# Designing a minibinder for a RibD C-terminal domain

A binder at this site has to cover a chemically mixed surface, where nonpolar side chains sit alongside exposed backbone and charged residues. Burying the nonpolar parts releases water, but each polar group buried with them needs a new partner. The target is a riboflavin biosynthesis protein RibD C-terminal domain protein from Verrucomicrobiota, and the binder is a helical protein of 68 residues.

Target sequence: MLTLIAAQTLDGFIARQNQPGTDFCSDADAAFLRSALKDFDSLVMGRKTYDTLRDRIQNSDTTRYLRKIVTRDPASHAADTKPDLVEFTSAPPDEILAELAKRGRNKTALLGGGEIYTRFLSAGLVDELWITIEPLLFGAGTPLLSQPLELQFKLHSSAPLGKNALLLKYLPQK

Starting binder: SIDWKTVTDEELENMSGEELAELYEQYAEDNGDMPGYKAMAKAYEEGNLQMYMIFTIFFILDLEEKRQ

Predicted starting complex, target first:
């Protein structure tokens, strides 16, 4: 089972264009994230996301969450590799998930970025979307997808999150 | 005023994003992760919603592992 987790503006951007803006106020909800994350046993992310989180990921010893980092060059990360904790792969999305399933890791959170979201969505491998809508409009920026896709989903649930955000959960249209 | 080592689930559920960021700063100082905190603060200032959320995810995972 693969759950895509993302936060975006009302107008569909996961990041502002690279310019200083006014202060933005996130309504991120620790209670939601804490409750949601306890059900996952693996995390999949891109190399750029890993690079930003490197010290935090490397300072964690819990085996609860296997961290899989998608990169074109796994060998260059040999020093960061910790079997069953932090692993690097160039495998395609279906092979990544098949390997995780063989190891008993059946509940995976997909953390992006946009190229990683796009690759797993286009492969038809995403079972659920958890989209936080922040009460912001950027007008431009980094979209959720890096390439065009036409996919349909059915609403599973919607709920307020913090003061002004909305959590949407969607399932694939089958 | 809230200590990351003893923060309760109820206290976390009632934190604003700013309060959570302050808790993370406290955690980062105590655990030698000030570069990670500064990267999260940069993501917040630049409006990088995805990275800010991901930093929050990993901070929550750390709290689950390390708080009393």
């Amino acid at each position: 089972m693969l759950t895509l987790i993302a936060a975006q503006t009302l107008d569909g951007f996961i990041a502002r264009q690279n310019q200083p803006g006014t202060d933005f106020c996130s309504d991120a909800d620790a209670a939601f994230l804490r409750s949601a994350l306890k059900d996952f046993d693996s995390l999949v992310m891109g190399r750029k996301t890993y690079d930003t989180l490197r010290d935090r990921i490397q300072n964690s010893d819990t085996t609860r969450y296997l961290r899989k980092i998608v990169t074109r060059d796994p060998a260059s990360h040999a020093a960061d590799t910790k079997p069953d904790l932090v692993e690097f792969t160039s495998a395609p999305p279906d092979e990544i998930l098949a390997e995780l399933a063989k190891r008993g890791r059946n509940k995976t959170a997909l953390l992006g970025g946009g190229e990683i979201y796009t690759r797993f969505l286009s492969a038809g491998l995403v079972d659920e979307l958890w989209i936080t809508i922040e009460p912001l409009l950027f007008g431009a920026g980094t979209p959720l997808l890096s390439q065009p896709l036409e996919l349909q989903f059915k609403l599973h649930s919607s709920a307020p999150l913090g003061k002004n955000a909305l959590l949407l959960k969607y399932l694939p249209q089958k | 005023s809230i200590d990351w080592k003893t923060v309760t689930d109820e206290e976390l559920e009632n934190m604003s994003g700013e309060e959570l960021a302050e808790l993370y700063e406290q955690y980062a100082e105590d655990n030698g992760d000030m570069p990670g905190y500064k990267a999260m603060a940069k993501a917040y200032e630049e409006g990088n919603l995805q990275m800010y959320m991901i930093f929050t995810i990993f901070f929550i995972l750390d709290l689950e592992e390390k708080r009393q």

All structures and binding outcomes here are computed estimates, and none has been measured.

The binder's fourth helix supplies most of the starting contacts. Each mutant is built on the best design so far, called the template, and compared with it. Mutations always refer to the binder.

## 1. D33R+L49V+R67I

Against the starting template, the predicted binding outcome for D33R+L49V+R67I is a loss. The mutant cannot be placed reliably, so only the old contacts offer clues. Binder Asp33 in helix 3 forms a salt bridge with target Arg56, and binder Leu49, at the start of helix 4, fills a pocket including target Ile14, Phe24 and Phe138. Charge repulsion or an underfilled pocket could outweigh any benefit of removing the binder's Arg67 from beside target Arg34.

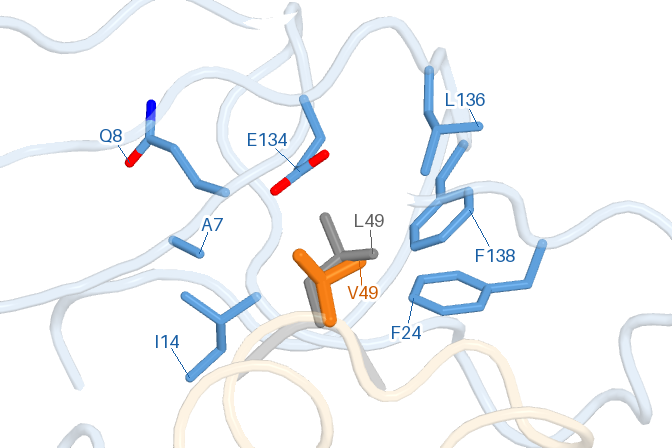
L49V, with the old side chain gray, the new one orange and target residues, including Ile14, Phe24 and Phe138, blue. Throughout, dashed lines are the polar contacts of just the one model drawn; the text counts only contacts that most of the models share.

## 2. E13K+E46L+L61H

E13K+E46L+L61H leaves a binder predicted to be weaker, with no dependable bound structure. In the template, Glu13 in helix 1 pairs with target Arg34, which lysine would probably repel. Binder Leu61 rests against target Leu37 and Tyr65, while binder Glu46 only grazes the target. The three effects cannot be separated.

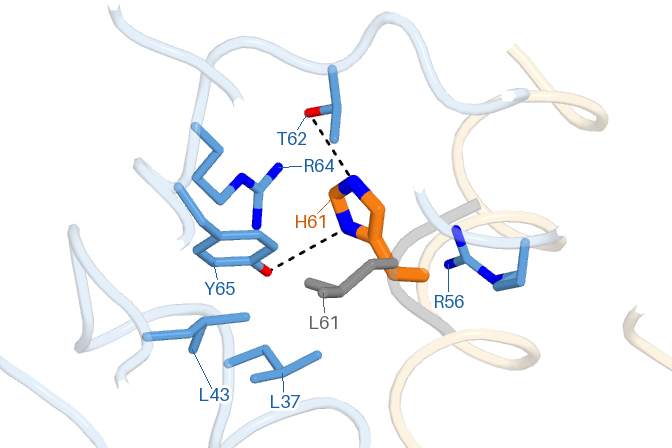
L61H among target Leu37, Thr62, Arg64 and Tyr65.

## 3. Y44M

After Y44M, the modelled interface is plausibly more stable, and this mutant becomes the template. Binder Tyr44 in helix 3 touches target Phe24 and Cys25 and hydrogen-bonds to the Phe24 backbone. Methionine keeps only the packing against Phe24, and binder Gln50 loses contact with target Tyr117. The contacts alone do not explain the gain.

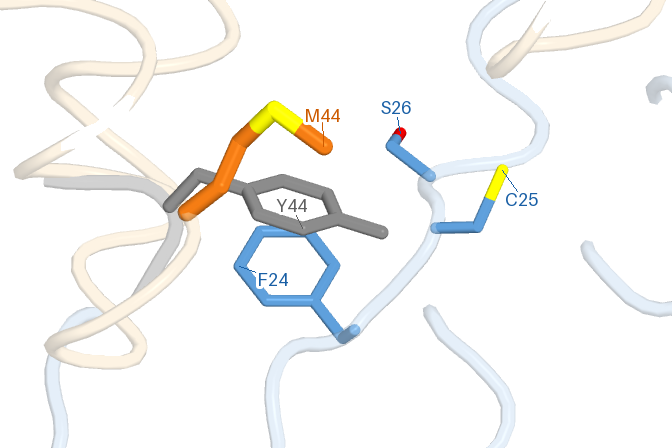
Y44M beside target Phe24, Cys25 and Ser26.

## 4. E46Q+L49Y+Q50L

E46Q+L49Y+Q50L sharply reduces predicted affinity. Binder Gln46 still bonds to target Arg16, but binder positions 49 and 50 both lose their backbone hydrogen bonds to target Ile14. Leucine also cannot replace the bond from binder Gln50 to the backbone of target Leu111. A bulky ring and a missing amide may together unseat the start of helix 4.

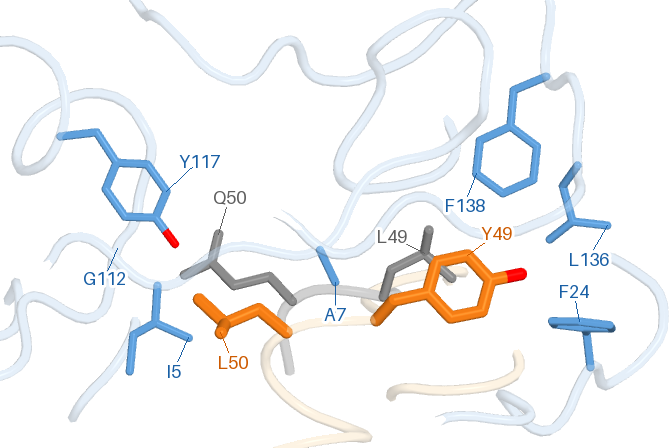
L49Y+Q50L with target Ile5, Ala7, Phe24, Tyr117 and Phe138.

## 5. E13F

For E13F, the computed result is a large loss in binding, and no trustworthy complex emerges. In this template, Glu13 touches target Ala31 without bridging to target Arg34, so a broken salt bridge is not the explanation. A large aromatic ring may simply suit this polar edge poorly.

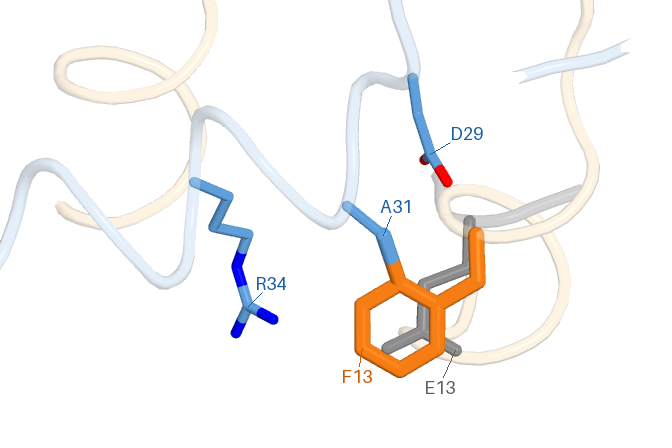
E13F near target Asp29, Ala31 and Arg34.

## 6. A43V+N48L+Y52M

A43V+N48L+Y52M is expected to make a far weaker binder. The template's Ala43 brushes target Phe24, its loop residue Asn48 meets target Ala15, and its Tyr52 lies against target Phe24 and Ser26. These mutations might disturb the turn into helix 4, but the mutant's position is too uncertain to tell.

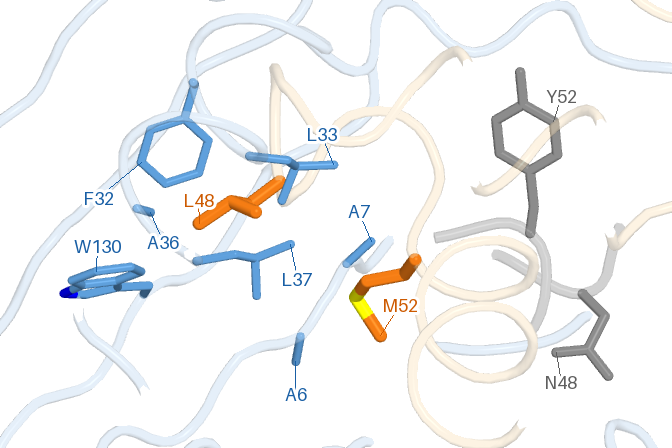
N48L+Y52M, with the mutant laid onto the template's pose and target Ala7, Phe32, Leu33 and Trp130 among the residues drawn.

## 7. E13D+L49I+I57M

With E13D+L49I+I57M, the interface is predicted to be more stable, and all three mutations carry forward. Binder Asp13 forms a salt bridge with target Arg34. Binder Ile49 stays against target Phe24 and keeps the backbone bond to target Ile14. Midway along helix 4, Met57 retains target Leu33 and Leu37 and also reaches Leu111. Both charge pairing and extended nonpolar packing could contribute.

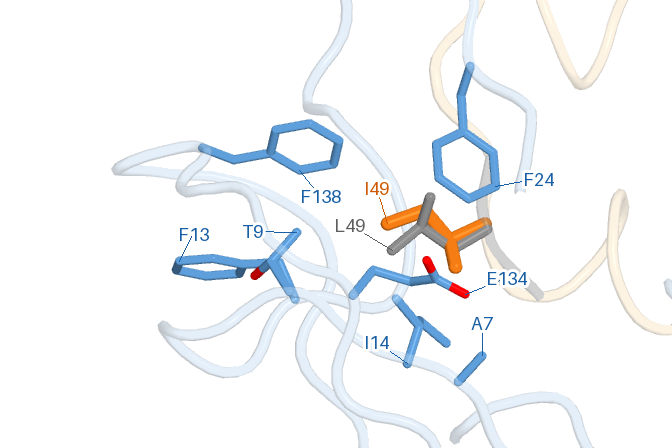
L49I surrounded by target Ala7, Ile14, Phe24 and Phe138.

## 8. D13I

D13I greatly lowers computed affinity. Isoleucine still touches target Ala31 but cannot pair with target Arg34, and elsewhere binder Tyr24 loses its hold on target Arg56. This single mutation suggests that an acid at position 13 is worth more than nonpolar contact.

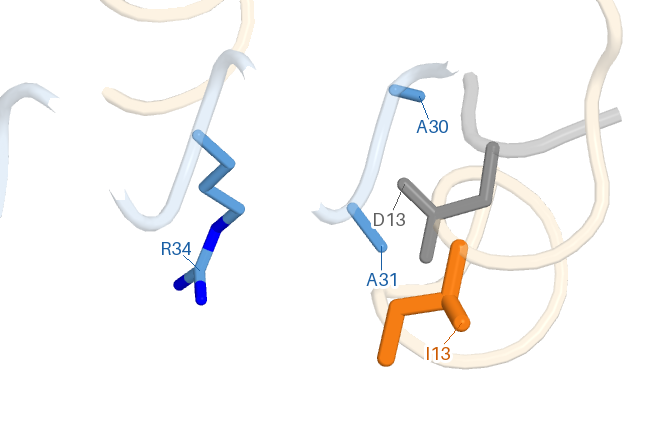
D13I next to target Ala30, Ala31 and Arg34.

## 9. D13M+M44Y+E46S

Relative to the template, D13M+M44Y+E46S is a large predicted loss. Binder Met13 lies against target Ala31 and Arg34 but offers no charge, and binder Ser46 gives up a hydrogen bond to target Arg16. M44Y also undoes an earlier gain, so the cost may be shared.

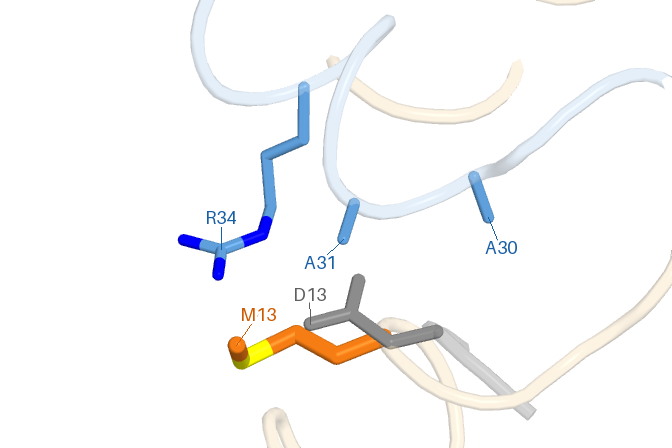
D13M next to target Ala30, Ala31 and Arg34.

## 10. E45R

E45R leaves the binder much weaker in the prediction. In helix 3, Glu45 makes a backbone hydrogen bond with target Arg16, whereas arginine engages target Gly21 and Thr22. Farther away, binder Asp13 loses its salt bridge to target Arg34, hinting that the new contacts come with an unfavorable shift of the binder.

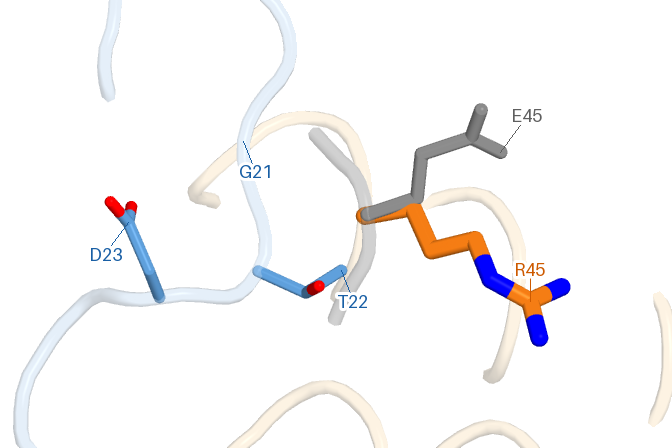
E45R alongside target Gly21, Thr22 and Asp23.

## 11. M57E+F59Y+E64S

The computed interface after M57E+F59Y+E64S is far less stable, with no clear binding arrangement. The template's Phe59 and Glu64 hardly reach the target, but its Met57 sits among target Leu33, Leu37 and Leu111. Burying a carboxylate among leucines is the likeliest cause, though it is not tested alone.

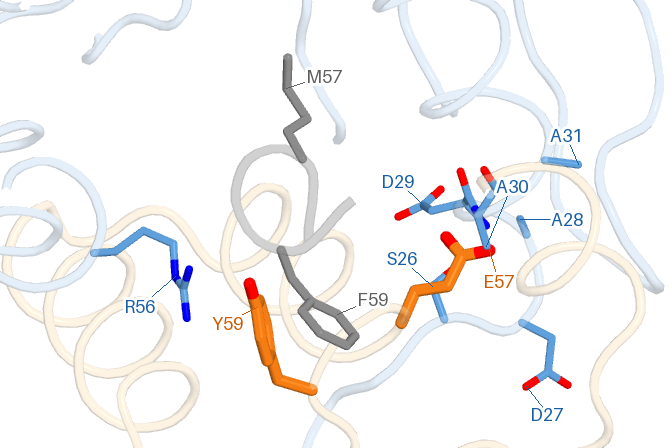
M57E+F59Y, with the mutant laid onto the template's pose and target Ser26 through Ala31 and Arg56 drawn.

## 12. P35A+I54L+L61E

P35A+I54L+L61E enhances predicted affinity and becomes the template. Where binder Leu61 packs against target Leu37 and Tyr65, glutamate forms a salt bridge with target Arg64 and a hydrogen bond to Tyr65. This end of helix 4 thus has polar partners for an acid. Binder Ala35 also settles against target Asp55, and binder Leu54 keeps target Leu53 and Leu111, so the credit cannot go to one mutation.

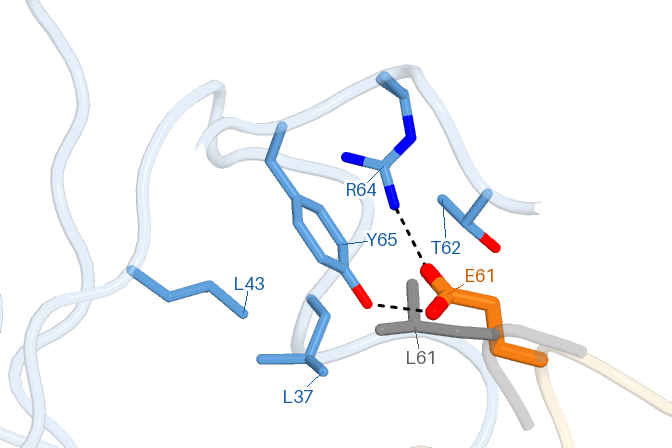
L61E among target Leu37, Thr62, Arg64 and Tyr65.

## 13. F58H+I60Q+E61Y

Modelled binding for F58H+I60Q+E61Y shows a heavy loss, and the mutant finds no convincing placement. The template's Phe58 nestles among target Leu37, Leu43 and Leu53, and its Ile60 covers target Leu33 and Arg34. Polar replacements probably fit these surfaces poorly, while tyrosine at 61 cannot keep the salt bridge to target Arg64.

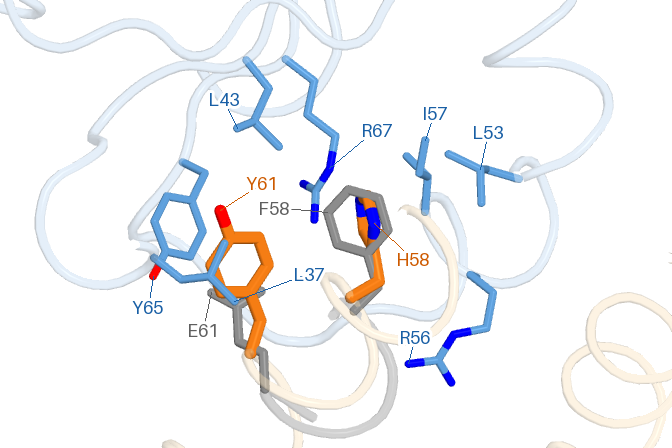
F58H+E61Y with target Leu37, Leu43, Leu53 and Tyr65.

## 14. E18K+G36S+Y52Q

E18K+G36S+Y52Q yields a binder predicted to be stronger, and it is the new template. Binder Gln52 keeps tyrosine's contact with target Phe24 and adds a hydrogen bond to the backbone of target Ser26. Binder Ser36 meets target Asp55 and Arg56, where glycine offers little, while position 18 still only skims target Cys25. The added contacts at 36 and 52 may both help.

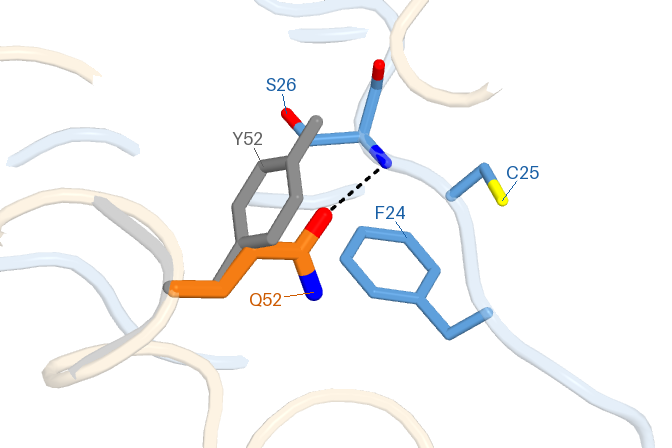
Y52Q beside target Phe24, Cys25 and Ser26.

## 15. E46Y+I49Y+E65H

After E46Y+I49Y+E65H, the modelled interface is plausibly less stable. Binder Tyr46 reaches target Gln19 and Pro20, and binder Tyr49 spreads across its pocket, this time keeping the bond to target Ile14. However, hydrogen bonds disappear between binder position 65 and target Thr62, and between binder Gly17 and target Ser26. Extra aromatic contact apparently does not compensate.

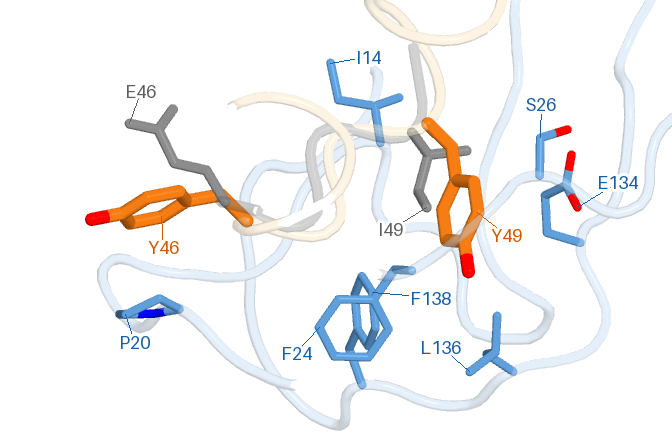
E46Y+I49Y with target Ile14, Pro20, Phe24 and Phe138.

## 16. L54F

L54F is about neutral for predicted affinity, so the template keeps leucine. The ring retains target Leu53 and Leu111 and adds Ile5, but binder Gln50 loses its bonds to the backbone of target Ile5 and Leu111. The two effects may cancel.

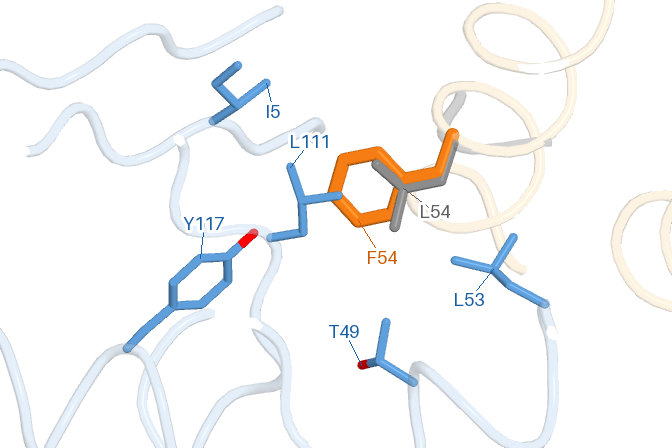
L54F among target Ile5, Leu53 and Leu111.

## 17. F55I+F58D+E65H

Compared with the template, F55I+F58D+E65H brings a large loss in predicted binding. Binder Asp58 gains a salt bridge to target Arg56 but abandons the target leucines that phenylalanine covers. Binder Ile55 keeps only target Leu53, and binder His65 again lacks the bond to target Thr62. The new charge pair seems a poor trade for so much packing.

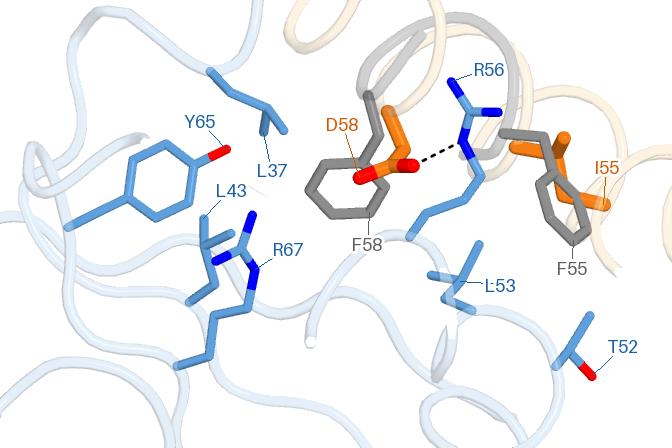
F55I+F58D with target Leu37, Leu43, Leu53 and Arg56.

## What this target wants

The best design is mutant 14, predicted to bind far better than the start. It carries E13D+E18K+P35A+G36S+Y44M+L49I+Y52Q+I54L+I57M+L61E.

Final binder: SIDWKTVTDEELDNMSGKELAELYEQYAEDNGDMASYKAMAKAMEEGNIQMQMLFTMFFIEDLEEKRQ

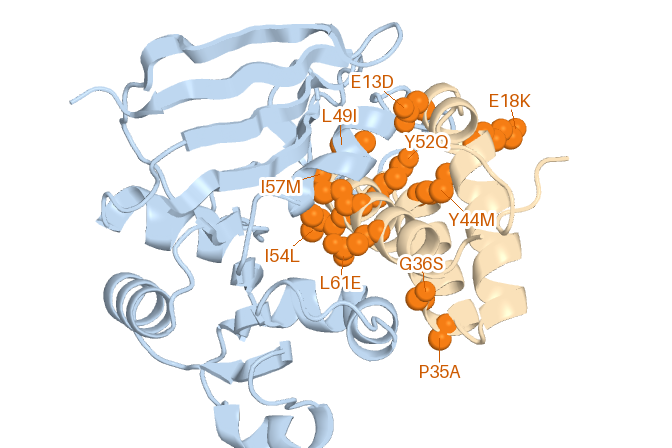
The final complex, with the target pale blue, the binder pale orange and side chains that differ from the start as orange spheres.

The predictions favor a nonpolar face on helix 4, with binder Leu54, Phe55, Met57 and Phe58 covering the target's leucine-rich surface. At the start of that helix, they favor a medium aliphatic residue such as isoleucine at 49, and glutamines at 50 and 52 that can bond to target backbone. In helix 3, methionine is preferred to tyrosine at 44.

Around this core, the predictions favor acids facing target arginines, notably binder Asp13 with target Arg34 and binder Glu61 with target Arg64. They argue against hydrophobic residues at 13 and arginine at 45, both tested singly. Evidence from combined mutations, which is less certain, also argues against tyrosine at 49, leucine at 50, histidine at 65, and polar or charged side chains at 57 and 58.